# Design notebook: a helical minibinder against a phage head-tail connector protein

Target, a phage gp6-like head-tail connector protein from Clostridium (possibly one domain of it): MIVTLEEIKQYLRIESDCIEEDSFLELVEKSAEQYIKNTTGKLFDDRNDLAKLACLIFICDRYENRGSADLTIKAQNALSYILTQLSYCYVGDKNES

Starting binder, a 90-residue minibinder and the first template: SNLEKKEAIVAQLSALVLELVLALEFMPGGKKEFGDAIKKRKKTINQDFDSPEEKAKAFEKVLNEIKDKVPDVLKGHVNLLFDLVDMIVN

Here is the predicted structure of the unmutated complex.
């Protein structure tokens, strides 16, 4: 898990006691982790601040554009920049592949 | 040299500030709330500075304008950026 439900709500400006979309936000967070893994070839967790930024951008894009199967161009551009940096990041205790 | 090391750290600072600004701009209402800081960052990256210390101080001004408004989830990134500024200036 890269970001918690509470962190997602902080970013999206959803009140913490508004729980109606919790299941959707949890699903999109898992999708963000999968997208980041597929793009960078690496697994990240809540200790990587850059991975948190990428995850939040992905979640916001999916949250605001639920009818679209693809990331918006704006999201792709922002994520491309951040994910390039993540592709060269150190990944935890994994003996540096 | 010491100057070359500081110039490399300033380049890293500039890249990481952009990443923070992208996340702030992307959040709901972010362009409006952080618009002045986003413009100041763009001015800073395009401006000529006498030294890496002066460029780092200009980025520090951008960070100071946003630090109290940034959501808690992004404050870890902000703290990292201030640490990089300190490495250049001190």
């Amino acid at each position: 898990m890269i970001v918690t439900l509470e962190e997602i709500k902080q970013y999206l400006r959803i009140e913490s006691d508004c729980i109606e979309e919790d299941s959707f936000l949890e699903l999109v967070e898992k999708s963000a982790e999968q997208y980041i893994k597929n793009t960078t070839g690496k697994l990240f967790d809540d200790r990587n601040d850059l991975a948190k930024l990428a995850c939040l951008i992905f979640i916001c894009d999916r949250y605001e554009n639920r009818g679209s199967a693809d990331l918006t161009i704006k999201a792709q551009n922002a994520l491309s920049y951040i994910l390039t940096q993540l592709s060269y990041c150190y990944v935890g205790d994994k003996n540096e592949s | 040299s010491n100057l070359e090391k500081k110039e490399a750290i300033v380049a890293q600072l500039s890249a990481l500030v952009l990443e923070l600004v992208l996340a702030l701009e992307f959040m709901p209402g972010g362009k409006k709330e952080f618009g002045d800081a986003i413009k100041k960052r763009k001015k800073t990256i395009n401006q000529d500075f006498d030294s890496p210390e002066e460029k780092a101080k200009a980025f520090e001004k951008v960070l100071n304008e946003i630090k109290d408004k940034v959501p808690d989830v992004l404050k870890g990134h902000v703290n990292l950026l201030f640490d990089l500024v300190d490495m250049i200036v001190n």

Every structure and every binding outcome below was computed from predicted interfaces; nothing was measured in a laboratory.

The site on the target was mostly helical. Its nonpolar part included Leu50, Leu53, Leu56, Ile57, Ala78, Tyr81 and Ile82, and its charged neighbours included Arg13 and Lys74. The starting binder met it mainly with helices 1 and 4. From helix 1, Leu18, Glu19 and Leu22 lay against target Tyr81, while Phe26 reached Ile57, Cys60 and Ala75. From helix 4, Val73, Leu74 and His77 covered Leu53 and Leu56. Between helices 1 and 2, a loop carrying Met27 and Pro28 ran past Tyr11, Leu12 and Arg13, and Glu33 on helix 2 formed a salt bridge with Arg13.

Each round tested two mutations together on the current template, which changed only when a variant was predicted to be better.

## Round 1: Ala23 to Tyr, His77 to Val

In the template, Ala23 on helix 1 made a backbone hydrogen bond to target Tyr11 and packed against Leu53 and Ile57. His77 on helix 4 rested on Leu53.

The double mutant was predicted to bind much more weakly, so the template stayed. The model found no dependable placement for it, leaving no new contacts to read. Tyr is far larger than Ala and may not have fitted so close to the target, though Val77 could share the blame.

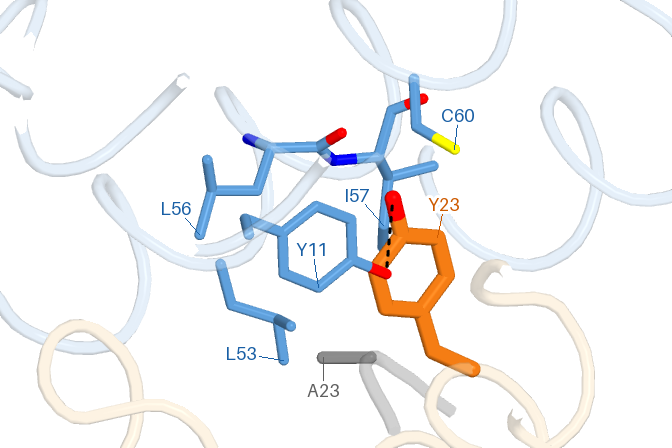
Close-up of Ala23 to Tyr, with the old side chain in gray, the new one in orange, and target residues Tyr11, Leu53, Leu56, Ile57 and Cys60 in blue. Dashes in these pictures mark polar contacts in a single prediction; the description keeps to bonds found in a majority of the models.

## Round 2: Met27 to Ile, Leu74 to Glu

Met27, in the loop after helix 1, packed against target Tyr11 and Arg13 and made a backbone hydrogen bond to Tyr11. Leu74 on helix 4 lay against Tyr11 and Leu53.

This pair was predicted to be highly damaging, and neither mutation was kept. The binder could not be placed reliably on the target. A likely contributor was Glu74, which would set a negative charge where a nonpolar side chain had met Leu53.

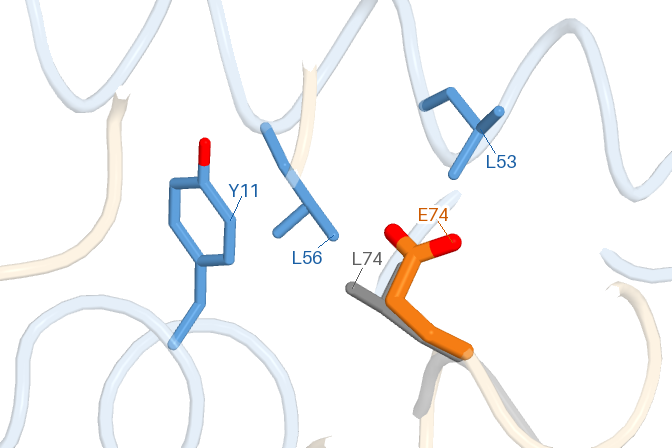
Close-up of Leu74 to Glu, laid onto the earlier design's pose, with target residues Tyr11, Leu53 and Leu56.

## Round 3: Glu25 to Leu, Pro28 to Thr

Glu25 on helix 1 made only slight contact with target Lys74. Pro28, in the loop, packed on Leu12 and made a backbone hydrogen bond to Arg13.

The modelled interface deteriorated severely, and the template was retained. No trustworthy pose emerged, so the fault could not be traced to either position. One possibility is that Leu25 gave up a negative charge near the positive Lys74.

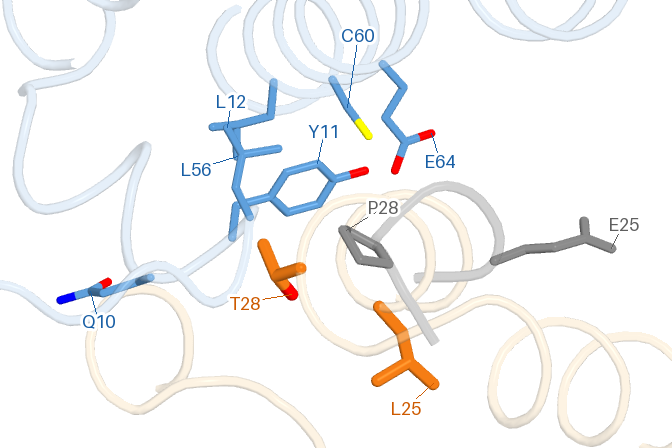
Close-up of Pro28 to Thr and Glu25 to Leu, laid onto the earlier design's pose, with target residues including Tyr11, Leu12, Cys60 and Glu64.

## Round 4: Phe34 to Tyr, Asp72 to Asn

Both residues sat at the margin. Phe34 on helix 2 grazed target Arg13, and Asp72 on helix 4 grazed Gln10.

The pair was predicted to be neutral, and the template was left as it was. Tyr34 still only grazed Arg13, while Asn72 gained a backbone hydrogen bond to Gln10. Elsewhere, Leu16 picked up Leu50 and Pro71 picked up Gln10, but Leu74 lost Tyr11. These gains and losses may roughly have cancelled.

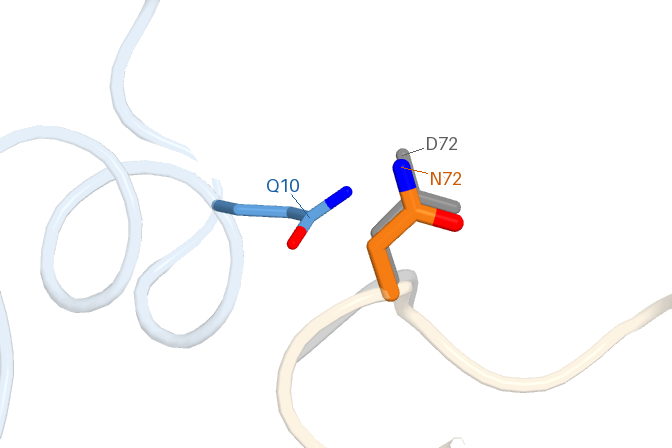
Close-up of Asp72 to Asn, with target residue Gln10.

## Round 5: Leu18 to Gln, His77 to Tyr

Leu18 on helix 1 packed against target Tyr81, and His77 on helix 4 against Leu53.

This variant was predicted to bind more tightly and became the new template, carrying both Gln18 and Tyr77. Tyr77 now covered Asp49, Leu50 and Leu53, whereas Gln18 held no steady contact. Ala15 gained packing on Tyr81 and Leu74 gained Leu56; Glu19 lost Leu50, and Met27 lost its backbone hydrogen bond to Tyr11. The broader contact of the Tyr77 ring is the likeliest source of the gain, though the two mutations were not separated.

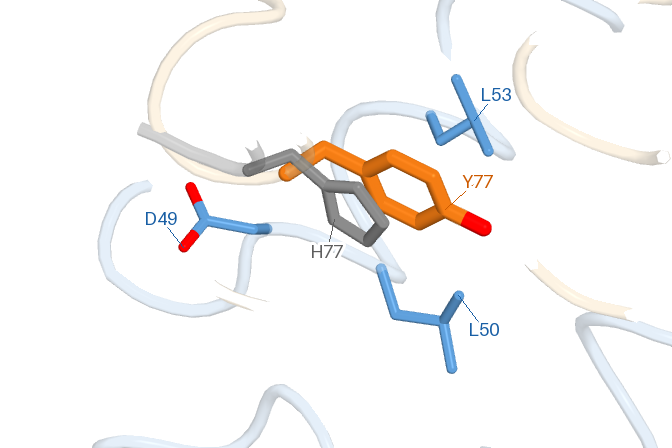
Close-up of His77 to Tyr, with target residues Asp49, Leu50 and Leu53.

## Round 6: Ala15 to Pro, Ala23 to Tyr

Ala15 on helix 1 packed against target Tyr81. Ala23, on the same helix, still made its backbone hydrogen bond to Tyr11 and touched Leu53 and Ile57.

The combination was predicted to be strongly deleterious, and the round 5 design remained the template. Its position on the target could not be modelled with confidence. Proline commonly disrupts helices, so Pro15 may have disturbed helix 1, but Tyr23 was again present as well.

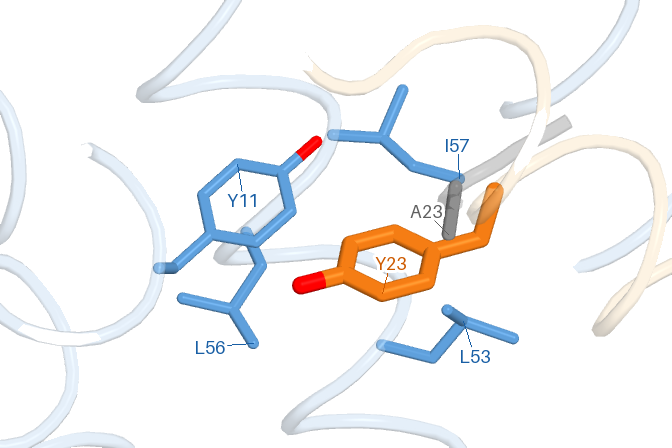
Close-up of Ala23 to Tyr, with target residues Tyr11, Leu53, Leu56 and Ile57.

## Round 7: Ala23 to Val, Leu80 to Phe

Ala23 made the contacts just described. Leu80 on helix 4 packed against target Val91.

Here the mutations were predicted to be tolerated, with no real change in binding, and were not carried forward. Val23 kept the backbone hydrogen bond to Tyr11 and the packing on Leu53 and Ile57, and also touched the Tyr11 side chain. Phe80 moved from Val91 to Asn95. Asp72 gained a backbone hydrogen bond to Gln10, while Leu74 exchanged Tyr11 for Leu53. Val is only modestly larger than Ala, which may be why position 23 accommodated it.

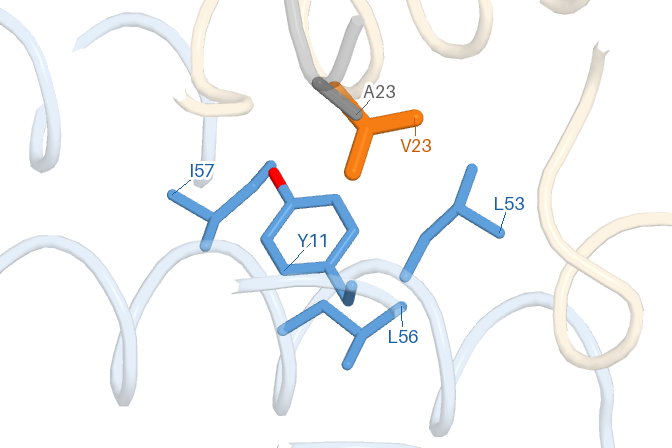
Close-up of Ala23 to Val, with target residues Tyr11, Leu53, Leu56 and Ile57.

## Round 8: Glu33 to Asp, Pro71 to Tyr

Glu33 on helix 2 formed a salt bridge with target Arg13. Pro71, in the loop before helix 4, packed on Gln10.

The variant was predicted to bind more weakly, and the template stood. Yet Asp33 preserved the salt bridge, and Tyr71 kept Gln10 while adding a hydrogen bond to Arg13. The visible cost was elsewhere: Leu74 lost its packing on Tyr11 and Leu56. That lost nonpolar contact may have outweighed the new polar one.

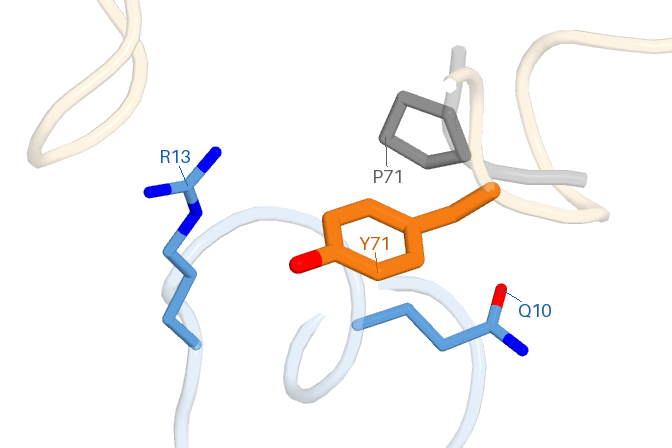
Close-up of Pro71 to Tyr, with target residues Gln10 and Arg13.

## Round 9: Ala15 to Val, Phe26 to Tyr

Ala15 packed on target Tyr81. Phe26, farther along helix 1, lay against Ile57, Cys60, Lys74 and Ala75.

Although these are modest substitutions, the modelled interface deteriorated, and neither was adopted. Val15 kept Tyr81. Tyr26 kept all of the Phe contacts, and its side chain added a hydrogen bond to the backbone of Ala75. The contacts therefore do not explain the loss.

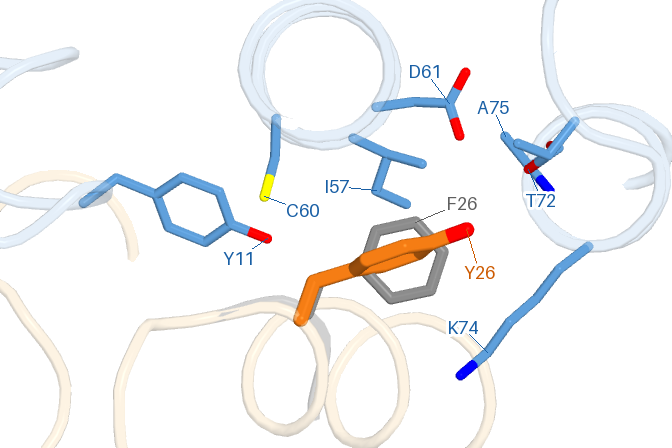
Close-up of Phe26 to Tyr, with target residues including Ile57, Cys60, Lys74 and Ala75.

## Round 10: Leu74 to Gln, Leu84 to Met

Leu74 packed on target Tyr11 and Leu56. Leu84, farther along helix 4, had no steady contact with the target.

Together they were predicted to be severely damaging, so the template was unchanged. The model gave no reliable arrangement of the two proteins. Gln74 is the more likely culprit, since it would put a polar group in place of nonpolar packing, but Met84 was not tested apart from it.

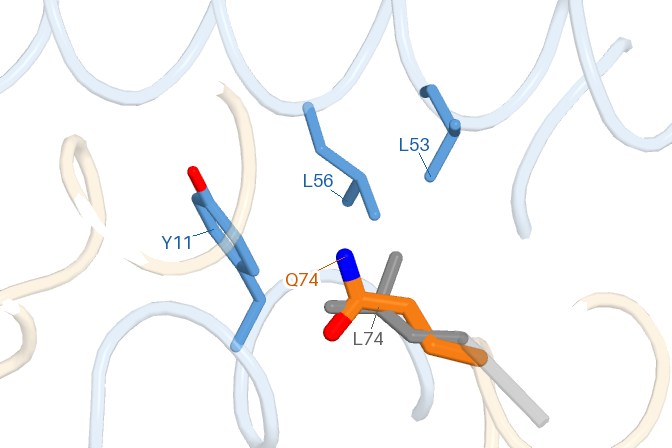
Close-up of Leu74 to Gln, with target residues Tyr11, Leu53 and Leu56.

## Round 11: Phe26 to Leu, Pro28 to Tyr

Phe26 covered target Ile57, Cys60, Lys74 and Ala75. Pro28 packed on Leu12 and Arg13, with a backbone hydrogen bond to Arg13.

Binding was predicted to be about the same, and the template kept Phe26 and Pro28. Leu26 retained only Ile57, and Tyr28 just brushed Arg13. Ala23 lost Ile57, Glu33 lost its salt bridge with Arg13, and Lys31 moved from near Lys74 to near Arg13, still beside a like charge. Leu74 gained Leu53. So many losses would suggest a weaker interface, and the contacts do not show what compensated.

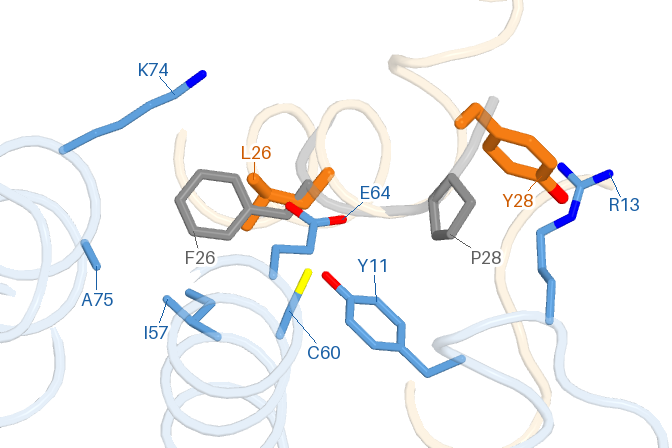
Close-up of Phe26 to Leu and Pro28 to Tyr, with target residues including Arg13, Ile57, Cys60, Lys74 and Ala75.

## Round 12: Glu25 to Asp, Pro28 to Glu

In this template Glu25 formed a salt bridge with target Lys74. Pro28 made its usual contacts with Leu12 and Arg13.

The pair was predicted to be deleterious and was set aside. Asp25 maintained the salt bridge, and Asp72 gained a backbone hydrogen bond to Gln10. Glu28, however, lost Leu12 and Arg13 and came close to Glu64. Repulsion between those two negative charges is a plausible reason for the decline.

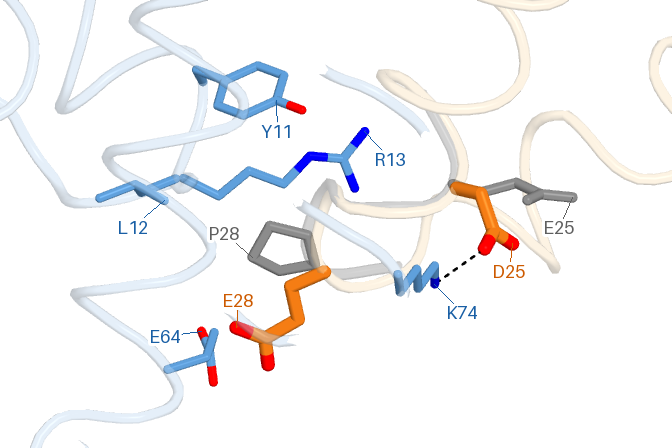
Close-up of Pro28 to Glu and Glu25 to Asp, with target residues including Leu12, Arg13, Glu64 and Lys74.

## Round 13: Pro28 to Val, Phe34 to Glu

Pro28 again held target Leu12 and Arg13, while Phe34 only skimmed Arg13.

Predicted binding was much weaker, and the template did not change. Val28 kept little more than a touch on Arg13, and Glu34 had no lasting contact. Ala23 lost Ile57, Lys31 moved away from Lys74, and Glu33 lost its salt bridge with Arg13. Very similar losses had cost nothing overall in round 11, so they cannot by themselves account for so large a drop.

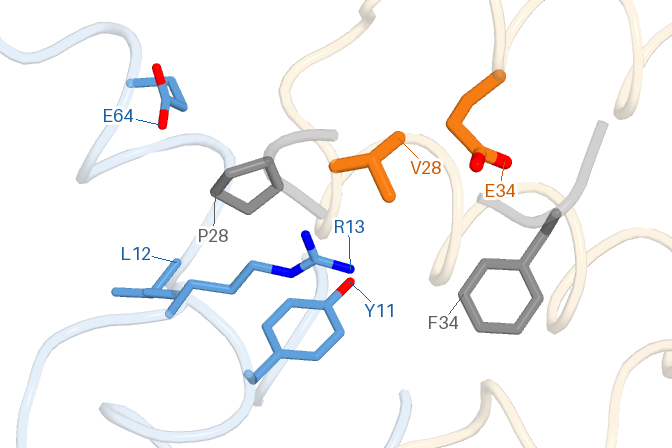
Close-up of Pro28 to Val and Phe34 to Glu, with target residues Tyr11, Leu12, Arg13 and Glu64.

## Round 14: Leu16 to Phe, Glu19 to Leu

Leu16 on helix 1 packed against target Tyr81. Glu19 touched Ala78, Tyr81 and Ile82.

The change was predicted to be disadvantageous, and the template kept Leu16 and Glu19. Phe16 lost Tyr81 and only brushed Gln85. Leu19 held Tyr81 and Ile82 but dropped Ala78. Asp72 gained both packing and a backbone hydrogen bond at Gln10, evidently without making up the difference. The lost packing on Tyr81 and Ala78 may account for the result.

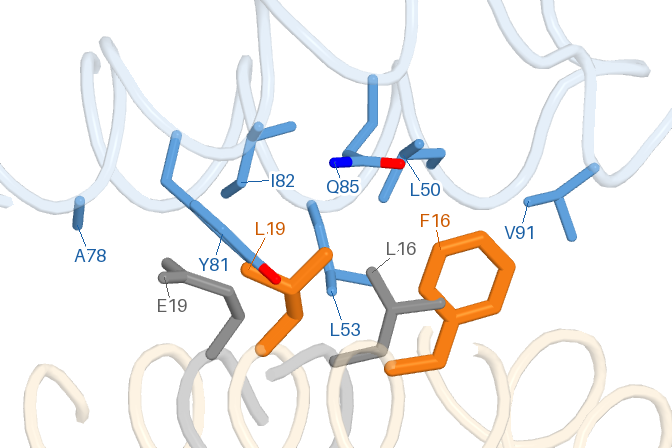
Close-up of Glu19 to Leu and Leu16 to Phe, with target residues including Leu50, Ala78, Tyr81, Ile82 and Gln85.

## Round 15: Ala23 to Trp, Asp72 to Phe

Ala23 sat near target Tyr11, Leu53 and Ile57, and Asp72 barely met Gln10.

This variant was predicted to be extremely unfavourable, and the template was kept. No credible bound arrangement was obtained. Trp is larger still than Tyr, so crowding at position 23 is a reasonable suspicion, although Phe72 was also new.

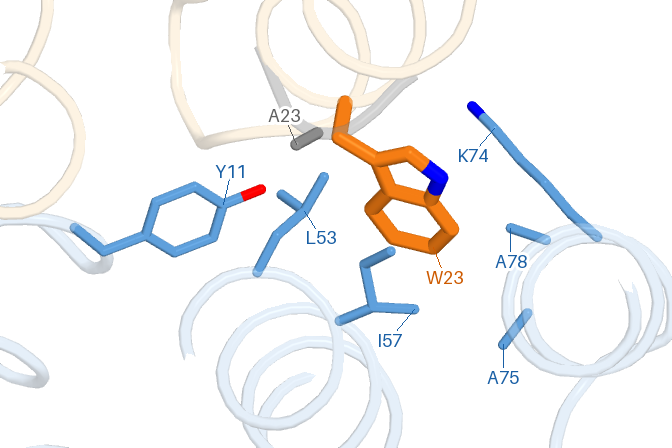
Close-up of Ala23 to Trp, with target residues including Tyr11, Leu53, Ile57 and Ala78.

## Round 16: Glu25 to Lys, Pro28 to Asn

Glu25 was paired with target Lys74 in a salt bridge, and Pro28 with Leu12 and Arg13.

The modelled interface collapsed, and the mutations were dropped. With no settled pose, new contacts could not be assigned. Lys25 would replace an attraction to Lys74 with a repulsion, which may have contributed alongside the change at position 28.

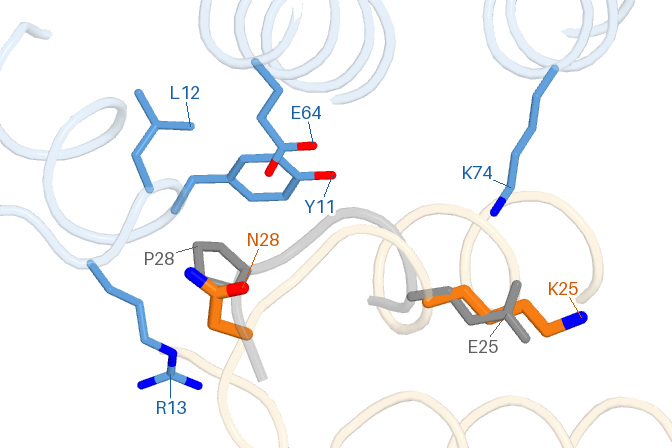
Close-up of Pro28 to Asn and Glu25 to Lys, with target residues including Leu12, Arg13, Glu64 and Lys74.

## Round 17: Glu19 to Ser, Leu80 to Phe

Glu19 packed on target Ala78, Tyr81 and Ile82. Leu80 packed on Val91.

The pair was predicted to be highly beneficial, and both mutations entered the template. Ser19 stayed on Ile82 and formed a hydrogen bond with Gln85, while Phe80 stayed on Val91. Ala15 exchanged its packing on Tyr81 for a backbone hydrogen bond, Leu16 gained Leu50, and Gln18 now packed on Tyr81; Leu74 lost Leu56. The small, polar Ser19 may have suited this edge better than Glu. Phe80 had brought no gain alongside Val23 in round 7, but neither mutation was tested alone here.

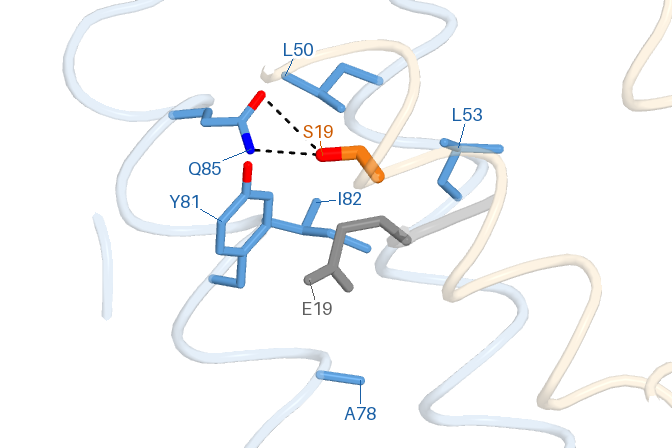
Close-up of Glu19 to Ser, with target residues including Ala78, Tyr81, Ile82 and Gln85.

## Round 18: Lys31 to Gln, Val73 to Tyr

Lys31 on helix 2 sat near the like-charged target Lys74. Val73 on helix 4 packed on Glu7 and Leu56, with a backbone hydrogen bond to Gln10.

Despite removing a like-charge pair, the variant was predicted to bind far more weakly, and the round 17 template was retained. Gln31 scarcely met Lys74. Tyr73 packed on Glu7, Gln10 and Leu56, and its side chain made a hydrogen bond to the backbone of Glu7. Pro28 gained Cys60, but Ala15 lost its backbone hydrogen bond to Tyr81, Pro71 lost Gln10, and Tyr77 lost Leu50. The bulkier Tyr73 may have displaced these neighbours.

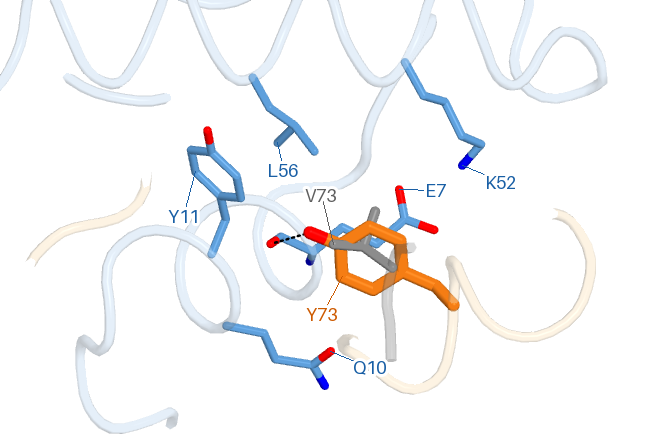
Close-up of Val73 to Tyr, with target residues including Glu7, Gln10 and Leu56.

## Round 19: Leu20 to Phe, Pro28 to Ala

Leu20 on helix 1 made slight contact with target Leu53. Pro28 packed on Leu12 and made its backbone hydrogen bond to Arg13.

The result was predicted to be markedly deleterious, and neither mutation was accepted. The model could not seat the binder convincingly, so the contacts offer no explanation.

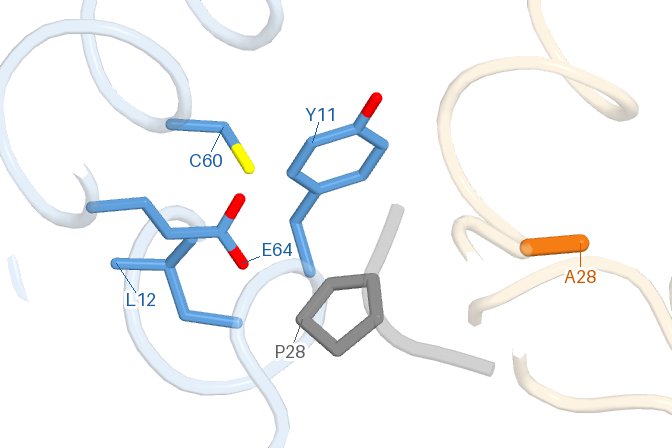
Close-up of Pro28 to Ala, laid onto the earlier design's pose, with target residues Tyr11, Leu12, Cys60 and Glu64.

## The final design

The best design was the round 17 template, which differs from the start by Gln18, Ser19, Tyr77 and Phe80. It was predicted to bind far more tightly than the starting binder, through a confidently modelled interface.

Final binder: SNLEKKEAIVAQLSALVQSLVLALEFMPGGKKEFGDAIKKRKKTINQDFDSPEEKAKAFEKVLNEIKDKVPDVLKGYVNFLFDLVDMIVN

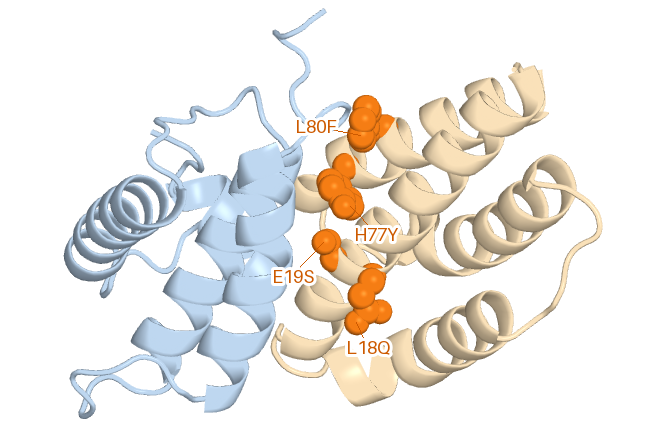
The whole final complex, with the target in pale blue, the binder in pale orange, and the side chains that differ from the start as orange spheres.

## What this target wants from a binder

The predictions favor a nonpolar core from helices 1 and 4. Leu22 faces target Ala78 and Tyr81, Phe26 faces Ile57 and Ala75, and Leu74 faces Tyr11 and Leu53. Gln and Glu at position 74 both failed, though each had a companion mutation. At position 26, Leu was tolerated in its pair, while a pair containing Tyr was weaker.

Position 23 appears to need a small side chain: Ala and Val were accepted, whereas every pair containing Tyr or Trp failed. Val73 also looks best left alone, since Tyr73 came with a large loss. At position 77, an aromatic Tyr is favored for its reach across Asp49, Leu50 and Leu53.

Near Ile82 and Gln85, the predictions favor a small polar Ser19, supported by Gln18 on Tyr81. Phe80 suits Val91, but its own contribution is unresolved.

Around the charged residues, Glu33 is worth keeping opposite Arg13. An acidic residue at position 25 seems preferable to Leu or Lys near Lys74, though its salt bridge is not present in every pose. Pro28 is the safest choice in its loop: no replacement improved the prediction, and only the pair containing Tyr28 held level.

The main things to avoid are bulk at position 23, polar or charged side chains at position 74, and new negative charge near Glu64. Proline within helix 1 is also a risk. Because mutations were made in pairs, these remain leads for single-mutation tests rather than settled rules.